Mutating a minibinder against a PAS domain-containing protein

The target was a PAS domain-containing protein from Alphaproteobacteria, possibly a single domain of it, with this sequence: MSLKRSFRAELELSQSVIDSLPEAVAVFSPAGRLVVSNNAYAALWGSDPSTMLGEMFLSEASRDWQDQCTPSPVWDDLRDFATRRHDRAEWTVDLTLLDGRGLRCRVTPLAGGATLCAFSVQGAALPADDAAQAVRAH

The binding site spanned a helix, a strand and nearby loops. The starting design was a 68-residue minibinder: MEGKTYTAAELNRLVSEAAKRSPSGNYGMFKKDGKTYKVFKLPFSKKIVIYESEDLRNWREIAVIEEQ

Co-folded model of the target and the binder:
């Protein structure tokens, strides 16, 4: 049994665990390059980084995310956070997808200066008294 | 073209109303006087940003407040 087989098996298990999670996960290196993503990420955003030619950077990925949400100021903060060497505490913010679903974004500093972005789909984002929203027929 | 100009007192009330709608306190959305407001409290940059919409499709940024 070789060291390479044991190391490979551990990496495959780690990816399998991430792929079992309902959160959409993206991990970016200190340089901003996407290095980890999972099945929920591809399902949420409609693109699968594992099938892309070339590299995906946070700046590109976050623009794609931003285009699928109603206006929010969080995207500049996310891009700044990913390049910051100090004051990198975890934070969360709620967003609204263009289809009306709520989305919770969690941004976590990882060892070595990497950044974790995790997204959890919530229920409908609008208040319960938003029956008036339906004044415009669907 | 830009619609209503808001006083500091009005902006503070909008922030307070949004906080009632959000358990986390970082985001709130509510209707008032025929308009919908979104308030973001950005924990990293320490800013509060307020958007206004009449149709839920077009949103206008009406304020950026820096927390000290």
């Amino acid at each position: 049994m070789s060291l390479k087989r044991s190391f490979r098996a551990e990496l495959e298990l780690s990816q399998s665990v991430i792929d079992s999670l309902p959160e959409a996960v993206a991990v970016f290196s200190p340089a901003g390059r996407l290095v980890v993503s999972n099945n929920a990420y591809a399902a949420l955003w409609g693109s699968d980084p594992s099938t892309m030619l070339g590299e995906m950077f946070l700046s590109e990925a976050s623009r794609d995310w931003q285009d699928q949400c109603t206006p929010s100021p969080v995207w500049d903060d996310l891009r700044d956070f990913a390049t910051r060497r100090h004051d990198r505490a975890e934070w969360t913010v709620d967003l609204t997808l263009l289809d009306g679903r709520g989305l919770r974004c969690r941004v976590t500093p990882l060892a070595g200066g990497a950044t974790l972005c995790a997204f959890s789909v919530q229920g409908a984002a609008l208040p319960a008294d938003d029956a008036a929203q339906a004044v415009r027929a669907h | 073209m830009e619609g209503k100009t808001y006083t500091a007192a009005e902006l503070n009330r909008l922030v307070s109303e949004a906080a009632k709608r959000s358990p986390s306190g970082n985001y709130g959305m509510f209707k008032k006087d025929g308009k919908t407001y979104k308030v973001f409290k950005l924990p990293f940059s320490k800013k509060i940003v307020i958007y206004e919409s009449e149709d839920l499709r077009n949103w206008r940024e009406i304020a950026v407040i820096e927390e000290q």

On the target, the loop T70 to S72 led into a helix carrying P73, V74, D77, D80 and F81, while the strand ran through W91 to T96. The binder met this surface with three strands and their adjoining loops. All structures and effects described here came from computation, and none from experiment. Each step was compared with the working design, the best one up to that point.

Step 1 made the mutation F44N in a binder loop, where F44 lay against target D77, D80, F81, R84 and W91. It was predicted to destabilize the complex strongly, and the binder could not be placed reliably. Small, polar asparagine probably could not replace a ring nestled among aromatic groups and the carbon stems of charged side chains.

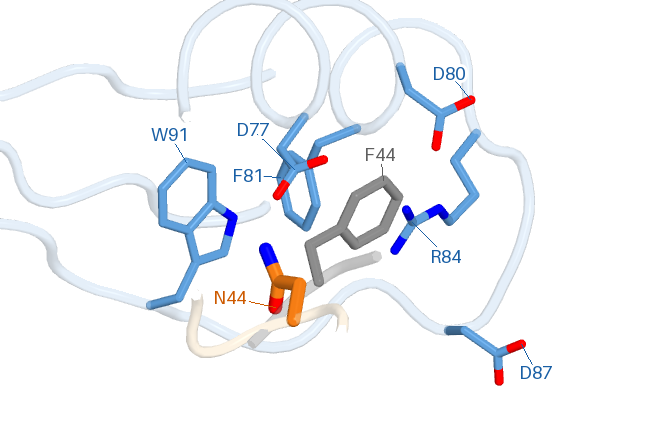
F44N with target D77, D80, F81, R84, D87 and W91; in close-ups the old side chain is gray, the new one orange and the target's residues blue. These views use one predicted model apiece and draw its polar contacts as dashes; the discussion ignores those that don't recur across predictions.

Step 2 combined N26Y and K38F. Binder N26, in a loop, hydrogen-bonded to the backbone of target T92, and K38, on the second strand, to target T70 and the backbone of P71. Predicted affinity decreased, and the binding geometry became uncertain. Aromatic rings may have displaced useful hydrogen bonds, though this step did not separate the two mutations.

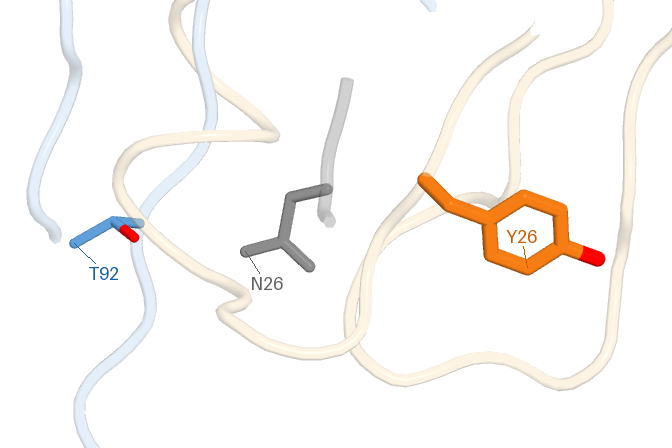
N26Y near target T92, with the variant superimposed on the earlier design's pose.

Step 3 tried F44L, replacing the ring that touched target D77, D80, F81, R84 and W91. The mutation was predicted to be damaging. Leucine reached only D77 and F81, the binder shifted, and its N26 lost the bond to target T92. A smaller hydrophobic side chain apparently did only part of the ring's job.

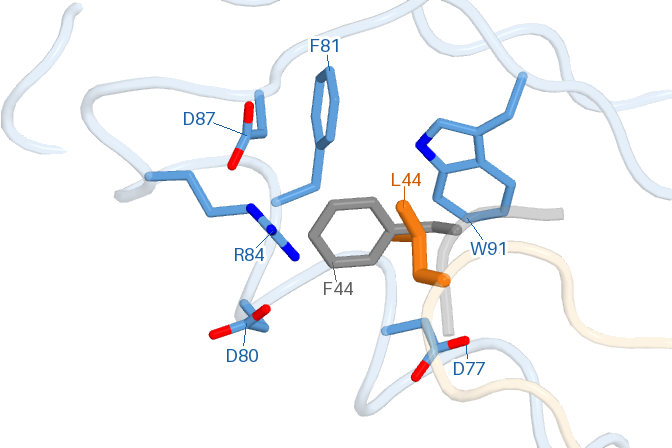
F44L among target D77, D80, F81, R84, D87 and W91.

Step 4 paired F44L, at that same patch, with V49P on the binder's third strand, where valine touched target P73. Predicted affinity fell sharply, and no dependable arrangement emerged. Since F44L alone had cost less, V49P probably added harm. Proline lacks the backbone amide hydrogen used in strand pairing and may have distorted the sheet.

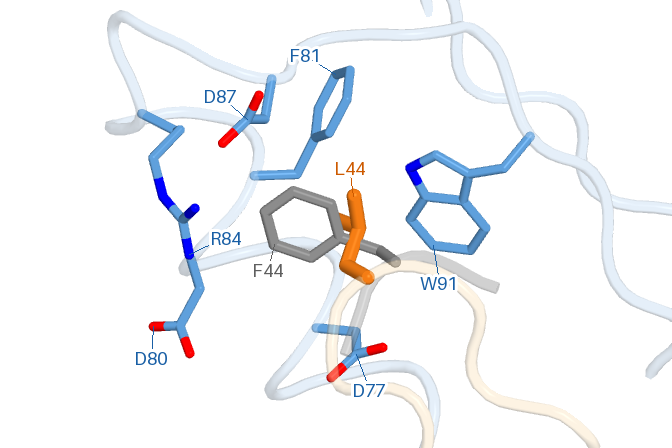
F44L overlaid on the earlier design's pose, with target D77, F81, R84 and W91.

Step 5 introduced M29W and P43V. M29, on the binder's first strand, rested on target L126 and P127, while loop residue P43 met target W91. The pair was predicted to be very damaging and left the binder's position unresolved. Tryptophan may have been too bulky, or losing proline may have loosened the loop carrying F44.

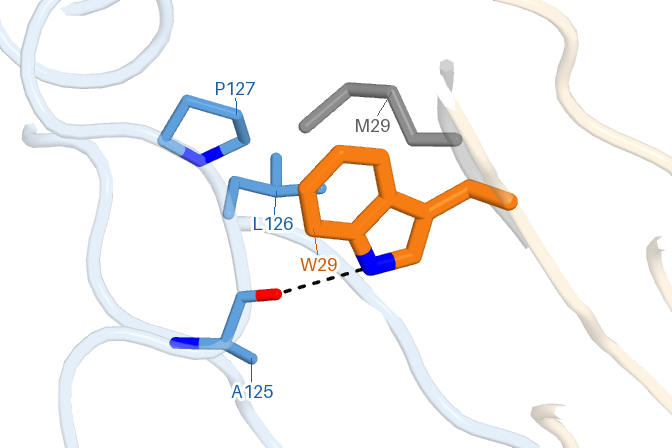
M29W beside target A125, L126 and P127.

Step 6 made Y27M on the binder's first strand, where tyrosine leaned on target D94 and hydrogen-bonded to T96. This was predicted to stabilize the complex, and the variant became the working design. Methionine kept the D94 contact and gave up the hydrogen bond, so the contacts did not explain the gain.

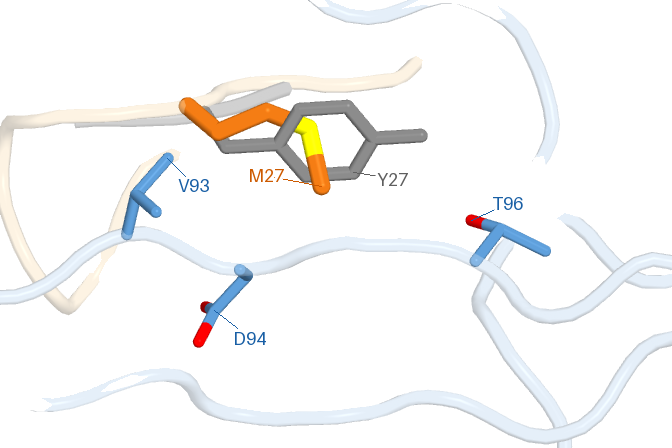
Y27M facing target V93, D94 and T96.

Step 7 tested L42Y on the binder's second strand, where leucine sat against P73 and D77 of the target helix. A large decrease in affinity was predicted, with no trustworthy placement of the binder. The rigid tyrosine ring probably did not fit the space beside the helix.

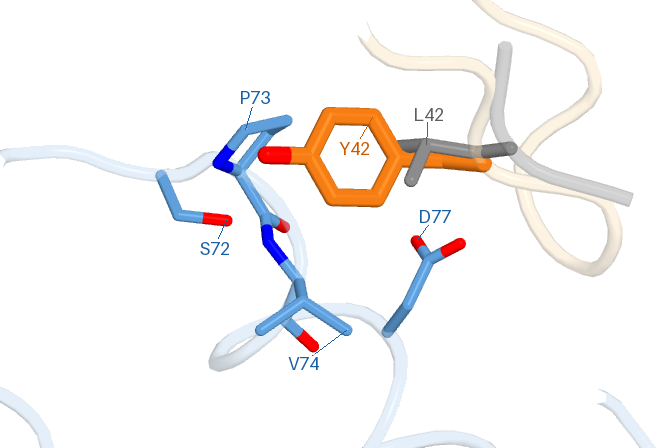
L42Y superimposed on the earlier design's pose, with target S72, P73, V74 and D77.

Step 8 brought in K38N and S45N. Binder K38 hydrogen-bonded to target T70, and loop residue S45 bonded to target D77 through both backbone and side chain. Together the mutations were predicted to destabilize the complex. N38 only grazed T70 and P71, and N45 kept just the side-chain bond. Binder L42 and F44 lost touch with target D77 and D80, respectively, although K31 and L56 gained contacts with target D130. Asparagine may have been too short at position 38, but either mutation could have been responsible.

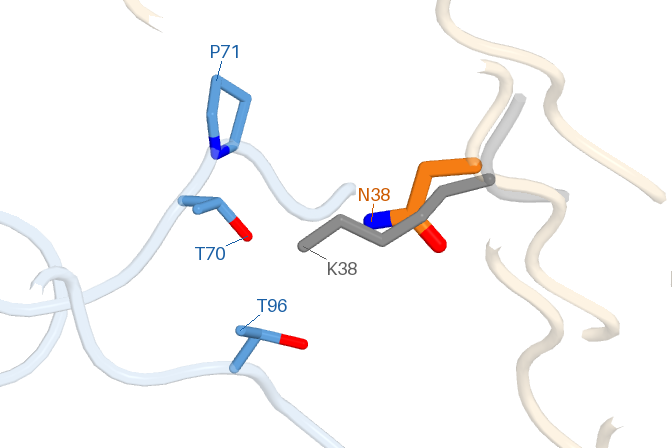
K38N with target T70, P71 and T96.

Step 9 made L42M, changing the binder leucine that touched target P73 and D77. Predicted affinity increased greatly, and the mutation was carried forward. Methionine kept those contacts and also reached target V74 and V93, while binder P43 gained contact with V93. A flexible, unbranched side chain seemed able to fill the space between the target's helix and strand where leucine and tyrosine could not.

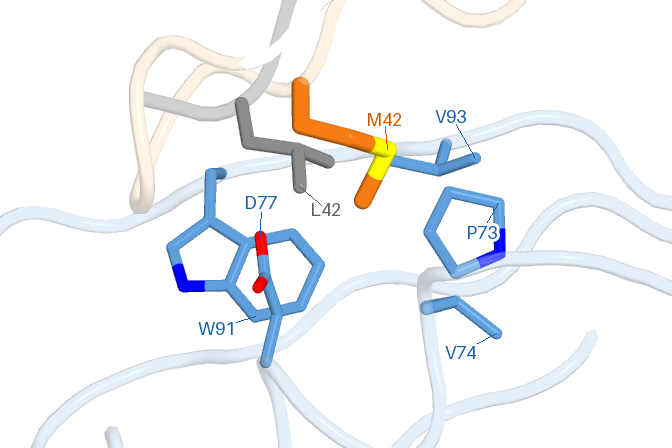
L42M among target P73, V74, D77, W91 and V93.

Step 10 tried F40W on the binder's second strand, where phenylalanine contacted target S72, P73 and V93. It was predicted to be severely damaging. Tryptophan added a hydrogen bond to the backbone of target D94 but lost V93, as did binder M42 and P43. A backbone bond between binder M29 and target A128 also disappeared. The larger ring probably pried its neighbors off the target strand.

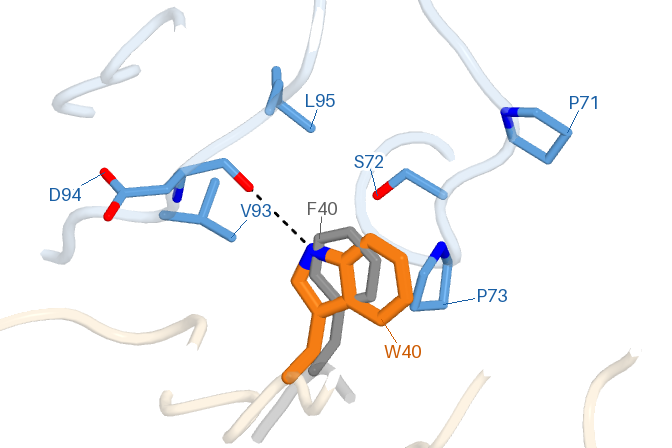
F40W with target P71, S72, P73, V93, D94 and L95.

Step 11 combined the reversion M27Y with K38Q. Binder M27 touched target D94, and K38 hydrogen-bonded to target T70 and the P71 backbone. The pair was predicted to be advantageous, and both entered the working design. Q38 kept lysine's bonds, while Y27 touched target D94 and L95 and regained the bond to T96. Binder M29 picked up target T96 and F40 picked up L95, though some packing against target V93, A125 and A128 was lost. Closer seating on the strand may have helped, but neither mutation could be credited alone.

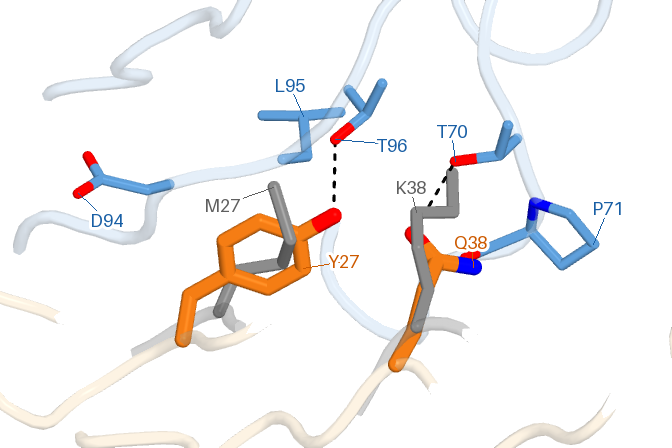
K38Q and M27Y with target T70, P71, D94, L95 and T96.

Step 12 made M42L and S45L. Binder M42 lay against target P73, V74, D77 and V93, and S45 hydrogen-bonded to D77. The complex was predicted to be greatly destabilized, and its geometry was unclear. Undoing the gain of step 9 probably contributed, and a leucine side chain at position 45 could offer D77 no hydrogen bond.

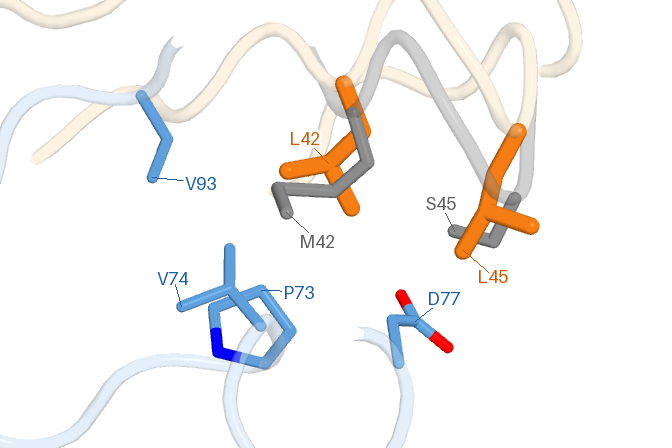
M42L and S45L beside target P73, V74, D77 and V93.

Step 13 tested M29E, where the binder's methionine now rested on target T96 and L126. Predicted affinity dropped steeply. Glutamate merely brushed T96, binder Y27 lost target L95, and Q38 lost its bond to target P71. A charged group seemed ill suited to packing against leucine, and the disturbance appeared to spread to neighboring contacts.

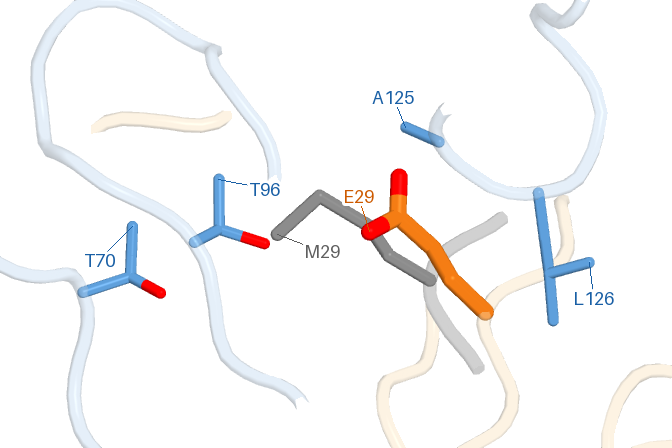
M29E near target T70, T96, A125 and L126.

Step 14 made R57Q in a binder loop, where arginine touched target A137. The mutation was predicted to be tolerated, without a clear gain, and was not kept. Glutamine formed no lasting contact with the target, suggesting that the A137 contact mattered little.

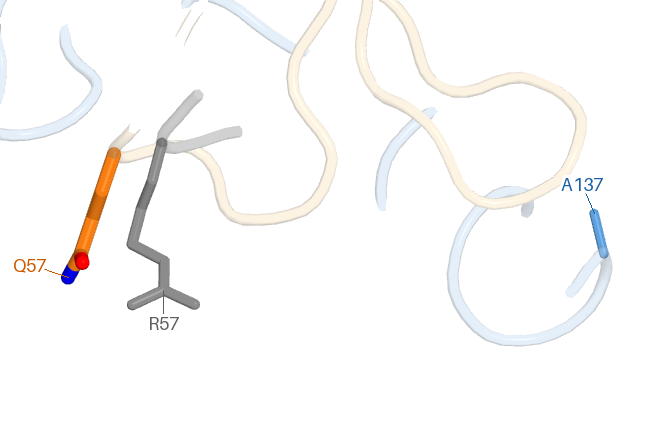
R57Q and target A137.

Step 15 introduced M42E at the binder position surrounded by target P73, V74, D77 and V93. This was predicted to destabilize the complex severely, and no reliable binding mode was found. Glutamate would have put a negative charge among nonpolar side chains and next to D77, probably incurring both the cost of shedding water and charge repulsion.

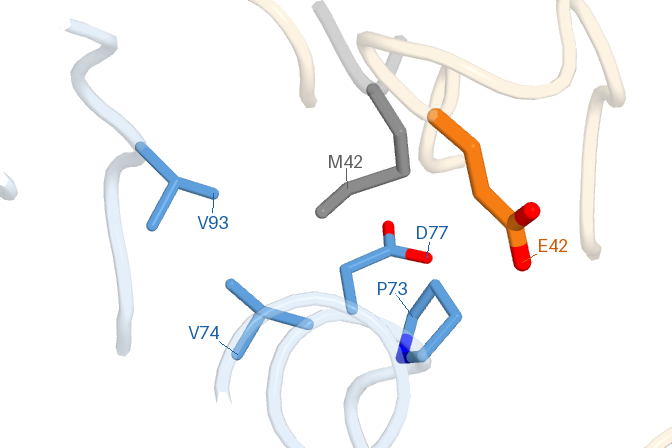
M42E among target P73, V74, D77 and V93.

Step 16 tried K31E on the binder's first strand, where lysine formed a salt bridge with target D130. Predicted affinity was essentially unchanged, and the working design kept K31. Glutamate had no stable partner on the target. The bridge probably contributed little, as is common for charge pairs exposed to water.

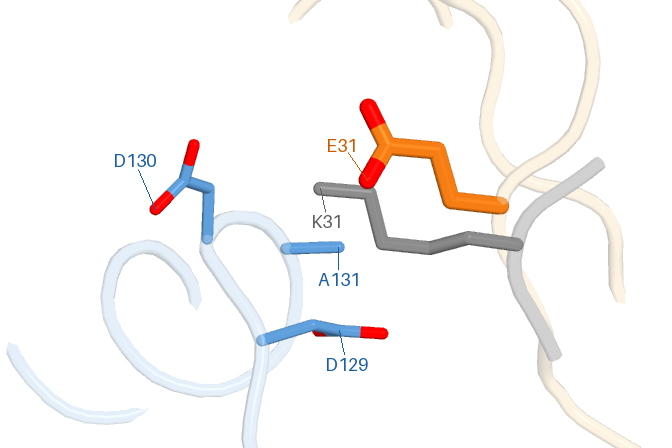
K31E near target D129, D130 and A131.

Step 17 made F44S, where the binder's ring still met target D77, D80, F81, R84 and W91. It was predicted to be highly damaging. Serine hydrogen-bonded to R84 and touched W91 but lost the rest. Together with the asparagine and leucine variants, this suggested that the patch needed broad nonpolar coverage, for which a hydrogen bond was a poor substitute.

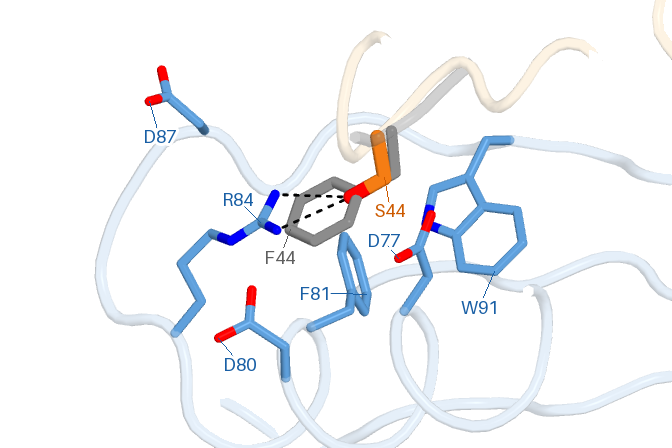
F44S with target D77, D80, F81, R84, D87 and W91.

Step 18 tested Q38F, replacing the binder glutamine that hydrogen-bonded to target T70 and the P71 backbone. Predicted affinity decreased greatly, and the binder's placement was left in doubt. Phenylalanine's side chain cannot donate those bonds, which likely explained the loss and may also have mattered in step 2.

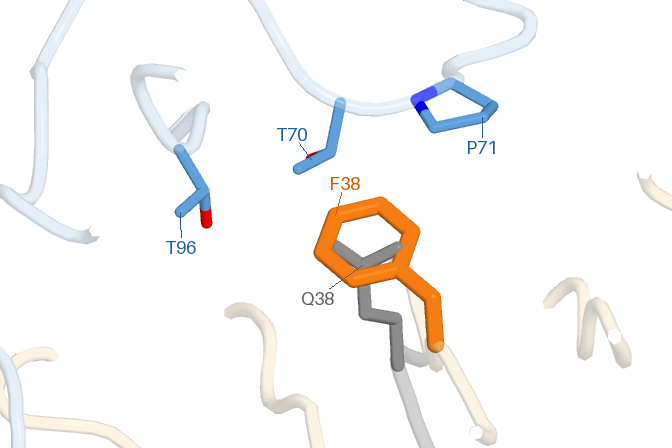
Q38F beside target T70, P71 and T96.

Step 19 made M29L at the binder methionine lying against target T96 and L126. The mutation was predicted to be neutral and was not carried forward. Leucine kept L126 and exchanged T96 for target A125. Set against glutamate, this suggested that a medium-sized hydrophobic side chain was sufficient here.

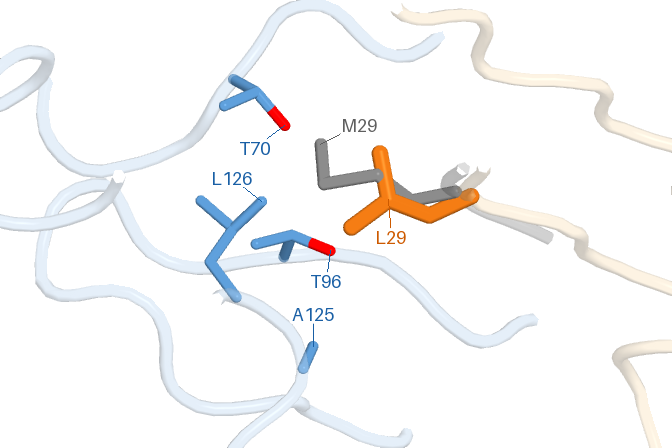
M29L with target T70, T96, A125 and L126.

The best design overall was the working design from step 11. With position 27 back at tyrosine, it differed from the start only by K38Q and L42M. Its modelled interface was a confident one, and it was predicted to form a far more stable complex than the starting design.

Final sequence: MEGKTYTAAELNRLVSEAAKRSPSGNYGMFKKDGKTYQVFKMPFSKKIVIYESEDLRNWREIAVIEEQ

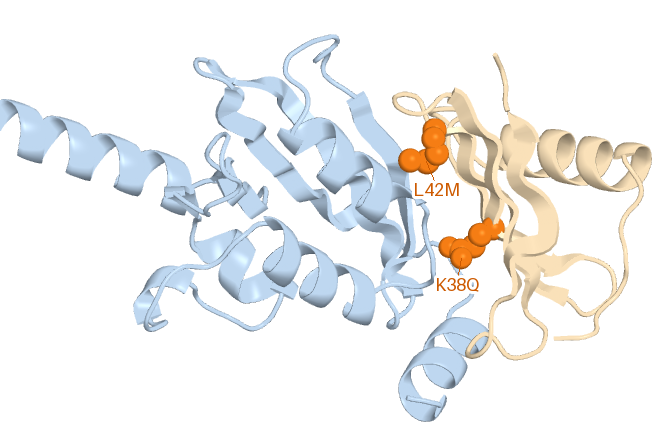
The whole final complex, with the target pale blue, the binder pale orange and the side chains changed by K38Q and L42M as orange spheres.

Against this target, the predictions favored a hydrophobic core at binder positions 40 to 44, spanning the target's helix and strand. They preferred phenylalanine at 44 against target F81 and W91, flexible methionine at 42 reaching target V74 and V93, and phenylalanine over tryptophan at 40. Around that core they favored a long hydrogen-bond donor at 38, glutamine or lysine, for target T70 and P71, and methionine or leucine at 29 for target L126. Position 27 accepted tyrosine or methionine. Binder N26 and S45 retained their hydrogen bonds to target T92 and D77, though neither was mutated alone, while the contacts of binder K31 and R57 appeared dispensable.

The predictions disfavored smaller or polar side chains at 44, larger rings at 40 and 42, negative charge at 29 or 42, phenylalanine at 38 and probably proline in the third strand. Where a mutation gained a hydrogen bond at the expense of core packing, predicted affinity fell.